# Editing a minibinder against ZapA

The target is cell division protein ZapA from the FCB group.

Target sequence: MQKYDPDPNTVELEFPEDKPLKVTIYGQEFPLKGKDPEFILKVADFVNEKMMEVGANMPGTTTIDKVAIIAALNIAGELFQLKQDNQSIEEYIQSHSESLIKCIDDRLNIT

Starting binder: SEKRRVRDLLKNAFDQMYDAVRTGDLRFVDAAERNAREAIGILRRLAVEDPENEAYADFAEAAEGLLRFVLARREYLEKLNN

Computed backbone of the complex, before any changes:
């Protein structure tokens, strides 16, 4: 049984499987919590890369808040494009499946 | 019948590729590849056995197109996972 953890650096102490994980994003440390620590690290690395890319293209006086907003906009744009691409491929697959199966049923006389 | 088998194999391969796109799970690609290759094998044999029926060669060509799509999707998903 997990005992109470008095560590003040821990954001949440609900379940042993949900222990906080410290990640560094754009030079700042965050305690993140979730069921999949490998996925949490992957997401943190991805966000860090996006912010580093944005910051490299900005003047040195640019605030971290602005870098984060632009990175969020870039990530959202990538997400919506991926959703649209996947939907287009799904529609292509369904359309070709329906067309080919109909053609097979007709030309090979399958009932 | 072999005609029914080909139909079901191709239908299953399309359904598996739909699931592969939705989930990114390569196991769906693996299953789709196996089903497409079996369908191509059957169609090519039928085309040899009954060359007067042009449908078998036509559908073999279509199934080969599906297989190319399956293999391209595998390459794409492997790049995404690494």
């Amino acid at each position: 049984m997990q005992k109470y953890d008095p560590d003040p650096n821990t954001v949440e102490l609900e379940f042993p499987e949900d222990k906080p994980l410290k990640v560094t994003i754009y030079g700042q440390e965050f305690p993140l919590k979730g069921k999949d620590p490998e996925f949490i690290l992957k997401v943190a690395d991805f966000v860090n890369e996006k912010m580093m890319e944005v910051g490299a293209n900005m003047p040195g006086t640019t605030t971290i808040d602005k870098v984060a907003i632009i990175a969020a906009l870039n990530i959202a744009g990538e997400l919506f494009q991926l959703k649209q691409d996947n939907q287009s491929i799904e529609e292509y697959i369904q359309s070709h499946s329906e067309s080919l199966i109909k053609c097979i049923d007709d030309r090979l006389n399958i009932t | 019948s072999e005609k029914r088998r080909v139909r079901d194999l191709l239908k299953n391969a399309f359904d598996q590729m739909y699931d592969a796109v939705r989930t990114g799970d390569l196991r769906f690609v693996d299953a789709a590849e196996r089903n497409a290759r079996e369908a191509i094998g059957i169609l090519r044999r039928l085309a040899v056995e009954d060359p007067e029926n042009e449908a078998y060669a036509d559908f073999a060509e279509a199934a080969e197109g599906l297989l190319r799509f399956v293999l391209a999707r595998r390459e794409y998903l492997e790049k995404l996972n690494n």

Every structure and every effect on binding here is a computed prediction, not a measurement.

## Design 1: L10A+A55E

L10A+A55E is predicted to weaken binding. In the binder's first helix, Ala10 only grazes the target, as Leu10 did, while Glu55 in the third helix rests against target Arg107 without gaining a salt bridge. Binder Arg4 and Ala62 lose their contacts with target Thr111 and Leu100, which may explain the drop.

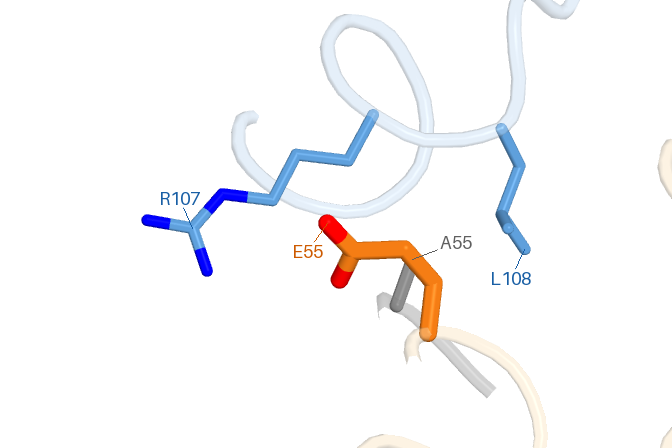
A55E beside target Arg107 and Leu108, with the old side chain gray, the new one orange and target residues blue. Dashes in these pictures mark polar contacts in a single prediction; the text goes by what most predictions agree on, which may be fewer bonds.

## Design 2: K11A+F14L

With K11A+F14L, predicted binding is greatly reduced. Binder Ala11 still meets target Ile101, as lysine did. Binder Phe14 lay across target Ile93, His96, Ser97 and Leu100, but leucine reaches only Ser97. Losing the broad ring is the likelier cause, though the edits are not separated.

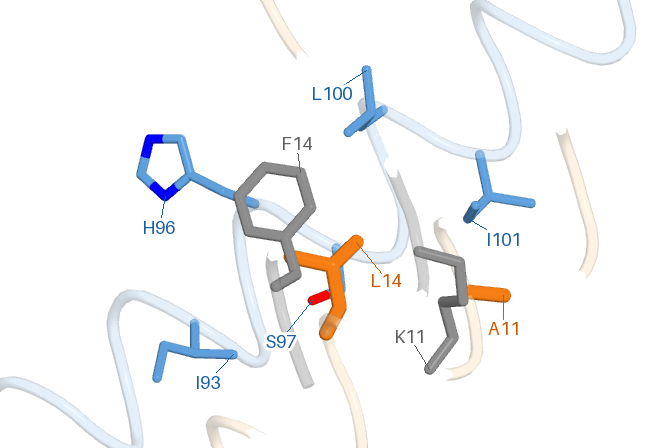
F14L and K11A with target Ile93, His96, Ser97, Leu100 and Ile101.

## Design 3: Y18F+F59Y

The Y18F+F59Y design is predicted to bind far more weakly, and it cannot be placed reliably on the target. Binder Tyr18 had met target Glu90 and Gln94, while binder Phe59 sat among target Leu100, Cys103, Ile104, Arg107 and Leu108. A hydroxyl may be unwelcome in that largely nonpolar patch, but either edit could be responsible.

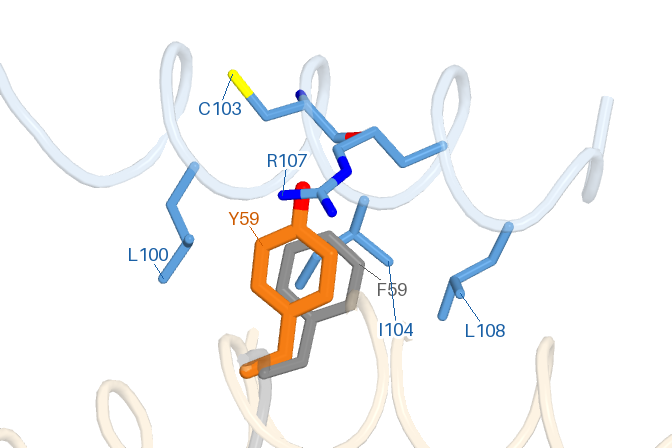
F59Y with target Leu100, Cys103, Ile104, Arg107 and Leu108.

## Design 4: R22T

R22T leaves predicted binding essentially unchanged. Binder Arg22 only brushed target Glu90, and threonine hydrogen-bonds to it. Meanwhile, binder Arg4 loses its hydrogen bond to the backbone of target Thr111, perhaps offsetting the gain. The edit is not kept.

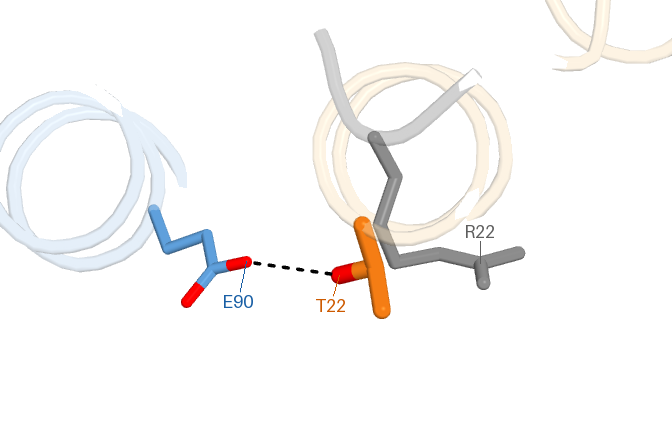
R22T beside target Glu90.

## Design 5: K3P

K3P is predicted to be harmless, but is not carried forward. Proline lies against target Leu108 and Ile110, just as lysine did. Although proline usually disrupts helices, it is often tolerated in the first turn, where this one sits.

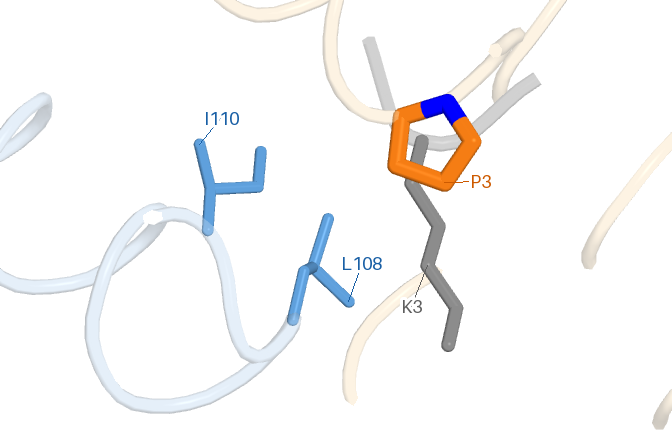
K3P with target Leu108 and Ile110.

## Design 6: R7Q+R22K

Predicted binding is sharply reduced by R7Q+R22K, and the binder's placement becomes uncertain. Binder Arg7 had stretched along target Ile101, Ile104 and Ile110 and formed a salt bridge with Asp105, which neutral glutamine cannot do. That seems the likelier loss, since binder Arg22 hardly reached the target and tolerated threonine.

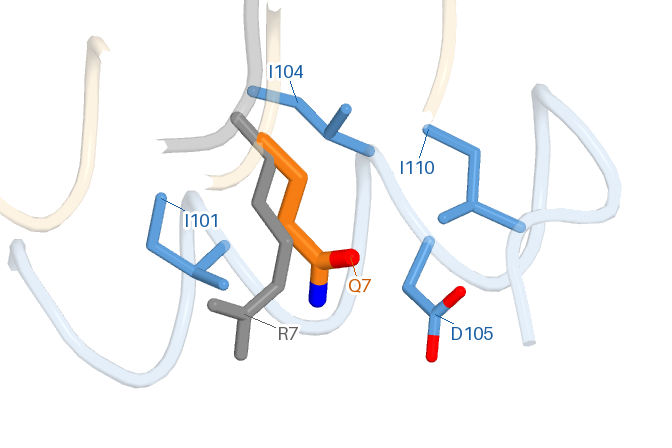
R7Q with target Ile101, Ile104, Asp105 and Ile110.

## Design 7: L10E+K11I

L10E+K11I is predicted to be very harmful, leaving no trustworthy model of the complex. Binder Leu10 had skimmed target Leu100 and Ile104, and binder Lys11 had leaned on target Ile101. Burying a carboxylate beside these hydrophobic residues could be costly, though K11I may contribute too.

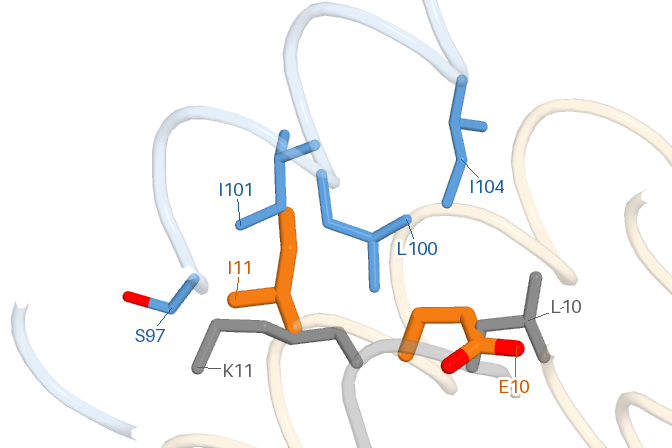
L10E and K11I with target Ser97, Leu100, Ile101 and Ile104.

## Design 8: V21L+N53W

V21L+N53W is predicted to weaken binding severely. Binder Val21 had fitted against target Asn86, Ile89 and Glu90, while Asn53, in a binder loop, grazed target Leu108. Both replacements are bulkier and might crowd the interface, but there is no dependable structure to confirm it.

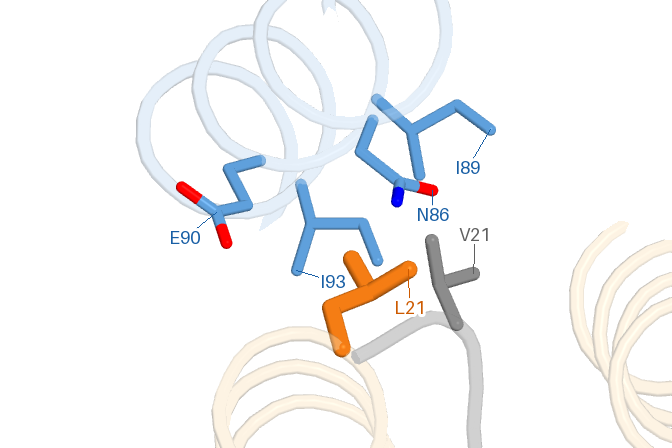
V21L with target Asn86, Ile89, Glu90 and Ile93.

## Design 9: Y18I

With Y18I, predicted binding is improved, and this design replaces the starting binder as the running best. Tyrosine contacted target Glu90 and Gln94; isoleucine keeps Gln94 and reaches hydrophobic Ile93. Binder Arg22 now forms a salt bridge with Glu90, plausibly because the ring is out of the way, although binder Phe69 loses touch with target Ile89.

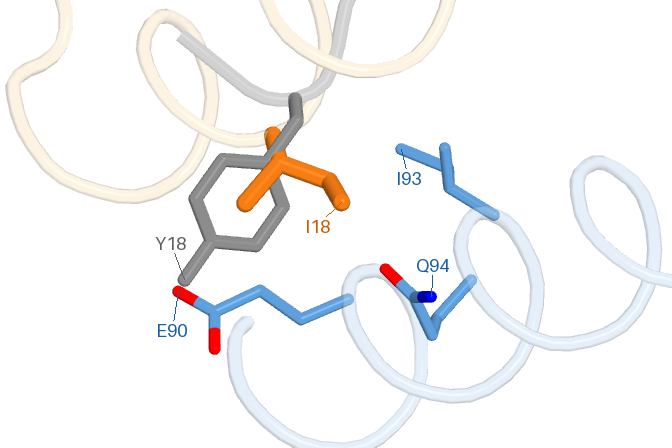
Y18I with target Glu90, Ile93 and Gln94.

## Design 10: F14T+F69M

Adding F14T+F69M to the running best is predicted to weaken binding. Binder Thr14 hydrogen-bonds to target Ser97 but gives up Ile93, His96 and Leu100. In the third helix, Met69 meets target Tyr92 in place of Ile93. As in design 2, reduced coverage at position 14 is a plausible cause.

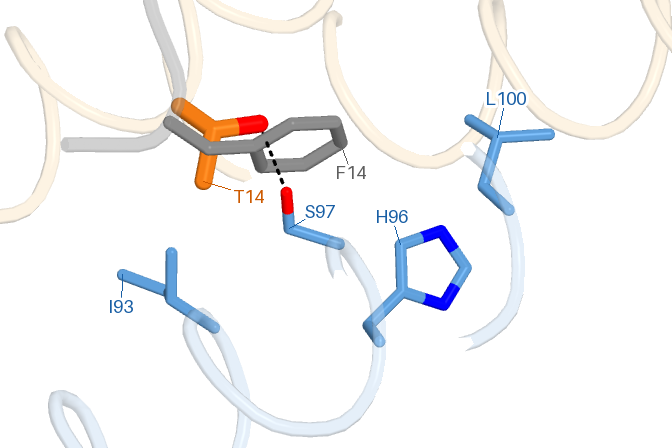
F14T with target Ile93, His96, Ser97 and Leu100.

## Design 11: R7V+I18Q

The R7V+I18Q design is predicted to bind much more weakly, with no reliable arrangement on the target. Valine cannot reproduce binder Arg7's salt bridge to target Asp105, and glutamine puts a polar group where binder Ile18 met target Ile93. Either change could matter.

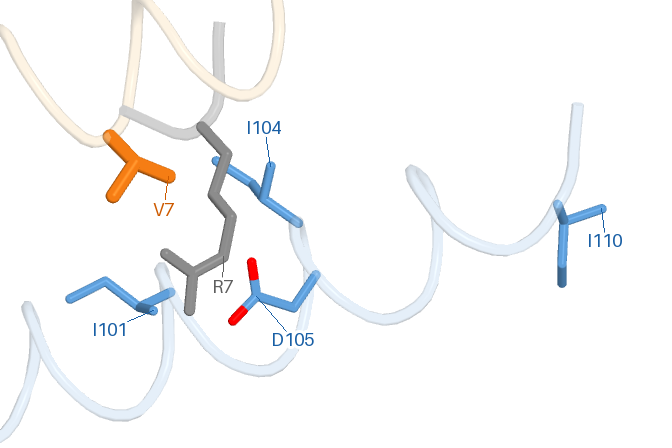
R7V with target Ile101, Ile104, Asp105 and Ile110.

## Design 12: F69E+R73L

F69E+R73L is predicted to strengthen binding, and both third-helix edits join Y18I in the running best. Where Phe69 touched target Ile93, Glu69 lies against target Tyr92 and hydrogen-bonds to it and His96, both suitable donors for a carboxylate. Binder Arg73 had brushed target Asn86 and Ile89, while Leu73 makes no lasting contact.

Binder Tyr76 now hydrogen-bonds to Asn86 and rests on Ile89, and binder Met17 takes up Ile93. The gain may come from this whole rearrangement, so neither edit can be credited alone.

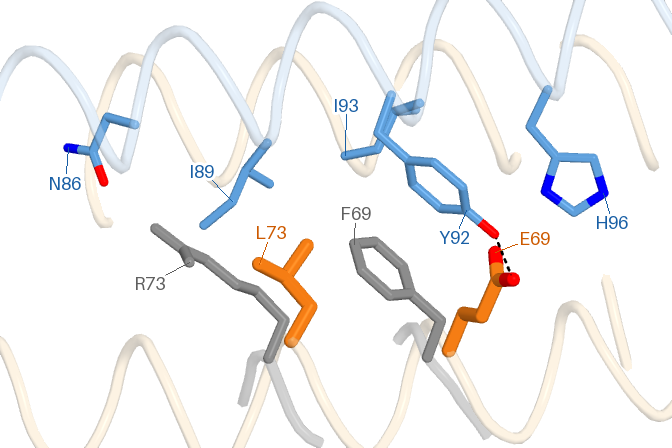
F69E and R73L with target Asn86, Ile89, Tyr92, Ile93 and His96.

## Design 13: R7I+Y56T

R7I+Y56T reduces predicted binding. Binder Ile7 keeps much of arginine's packing but loses target Ile110 and the salt bridge to Asp105. In the third helix, Thr56 scarcely reaches target Leu108, which tyrosine covered. Binder Lys3 takes over the Asp105 salt bridge, apparently without making up for these losses.

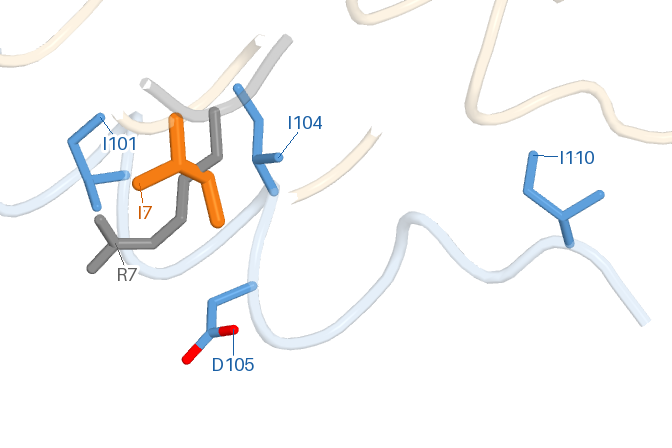
R7I with target Ile101, Ile104, Asp105 and Ile110.

## Design 14: F14K+A62S

F14K+A62S is predicted to be harmful. Binder Ser62 keeps alanine's contact with target Leu100, but Lys14 retains only Ser97 of the target patch that phenylalanine covered. Binder Arg7, Ile18 and Ala55 also lose some packing. The missing ring is again the main suspect.

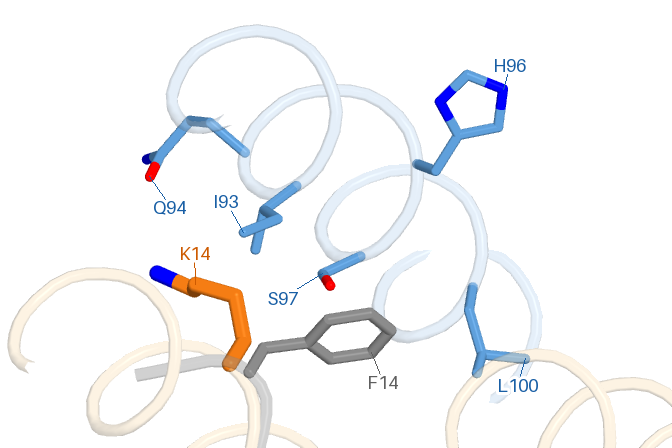
F14K with target Ile93, Gln94, His96, Ser97 and Leu100.

## Design 15: E54N

After E54N, predicted binding is about unchanged, so the running best stays. Binder Glu54, early in the third helix, only skirted target Arg107, and asparagine hydrogen-bonds to it. Such a bond at the interface's edge may add little because water competes for it.

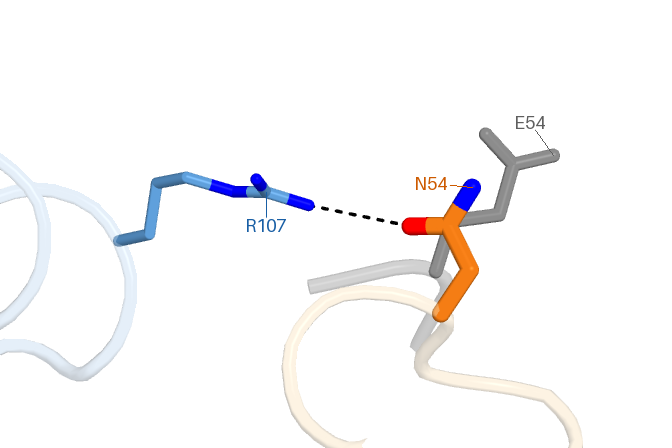
E54N beside target Arg107.

## Design 16: F59H+A62L

The F59H+A62L design is predicted to bind more weakly. Binder Leu62 touches target Leu100 as alanine did. Binder His59 holds target Cys103, Ile104 and Arg107 but loses Leu100 and Leu108, suggesting that a smaller, more polar ring suits this patch less well, though A62L may share the blame.

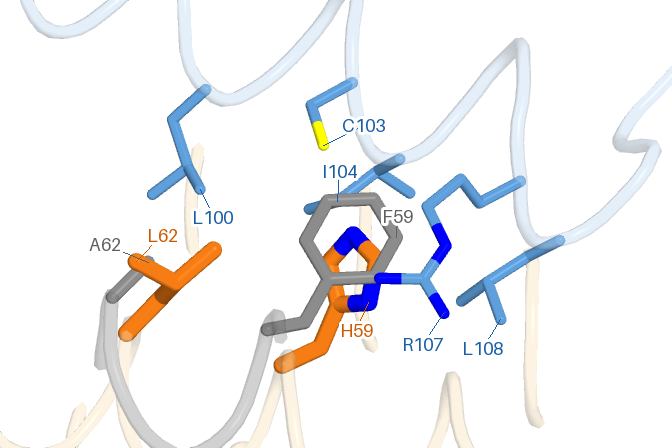
F59H and A62L with target Leu100, Cys103, Ile104, Arg107 and Leu108.

## Design 17: Y56F

Y56F is predicted to be harmless and is not adopted. Either ring lies against target Leu108, so the hydroxyl appears dispensable.

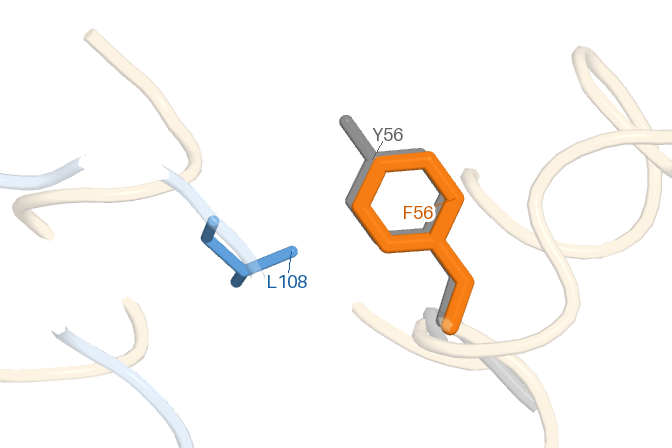
Y56F beside target Leu108.

## What this target wants from a binder

The overall best is design 12, carrying Y18I+F69E+R73L, and it is predicted to bind far more tightly than the starting binder.

Final sequence: SEKRRVRDLLKNAFDQMIDAVRTGDLRFVDAAERNAREAIGILRRLAVEDPENEAYADFAEAAEGLLREVLALREYLEKLNN

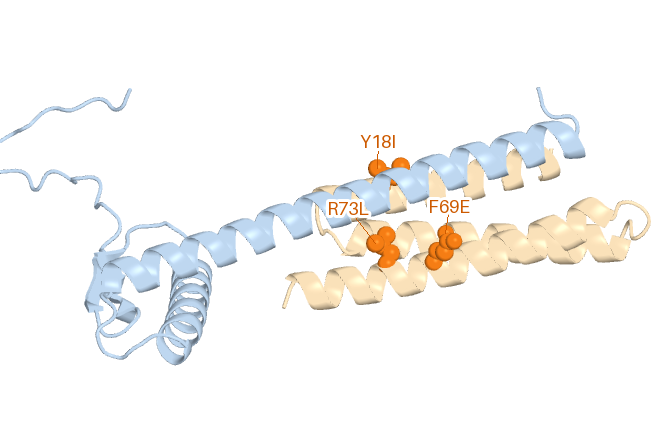
The final complex, with the target pale blue, the binder pale orange and side chains that differ from the start as orange spheres.

The predictions favor a binder whose first and third helices cover the target's hydrophobic stripe from Ile89 to Leu108. They favor phenylalanine at binder positions 14 and 59, an aromatic ring at 56, and arginine at 7, which combines packing with a salt bridge to target Asp105. The case for keeping these residues rests on paired edits, so it remains an inference.

Isoleucine at binder position 18 is the one predicted gain traced to a single edit. Glutamate at 69, facing target Tyr92 and His96, is favored together with leucine at 73. Binder positions 3, 22 and 54 tolerate the single edits tried, though 22 was tested before its salt bridge to target Glu90 appeared.

The predictions argue against removing the ring at 14 or the charge at 7, adding polarity at 59, and, more tentatively, placing a charge at 10 or extra bulk at 21 and 53. A new hydrogen bond alone is no assurance of better predicted binding.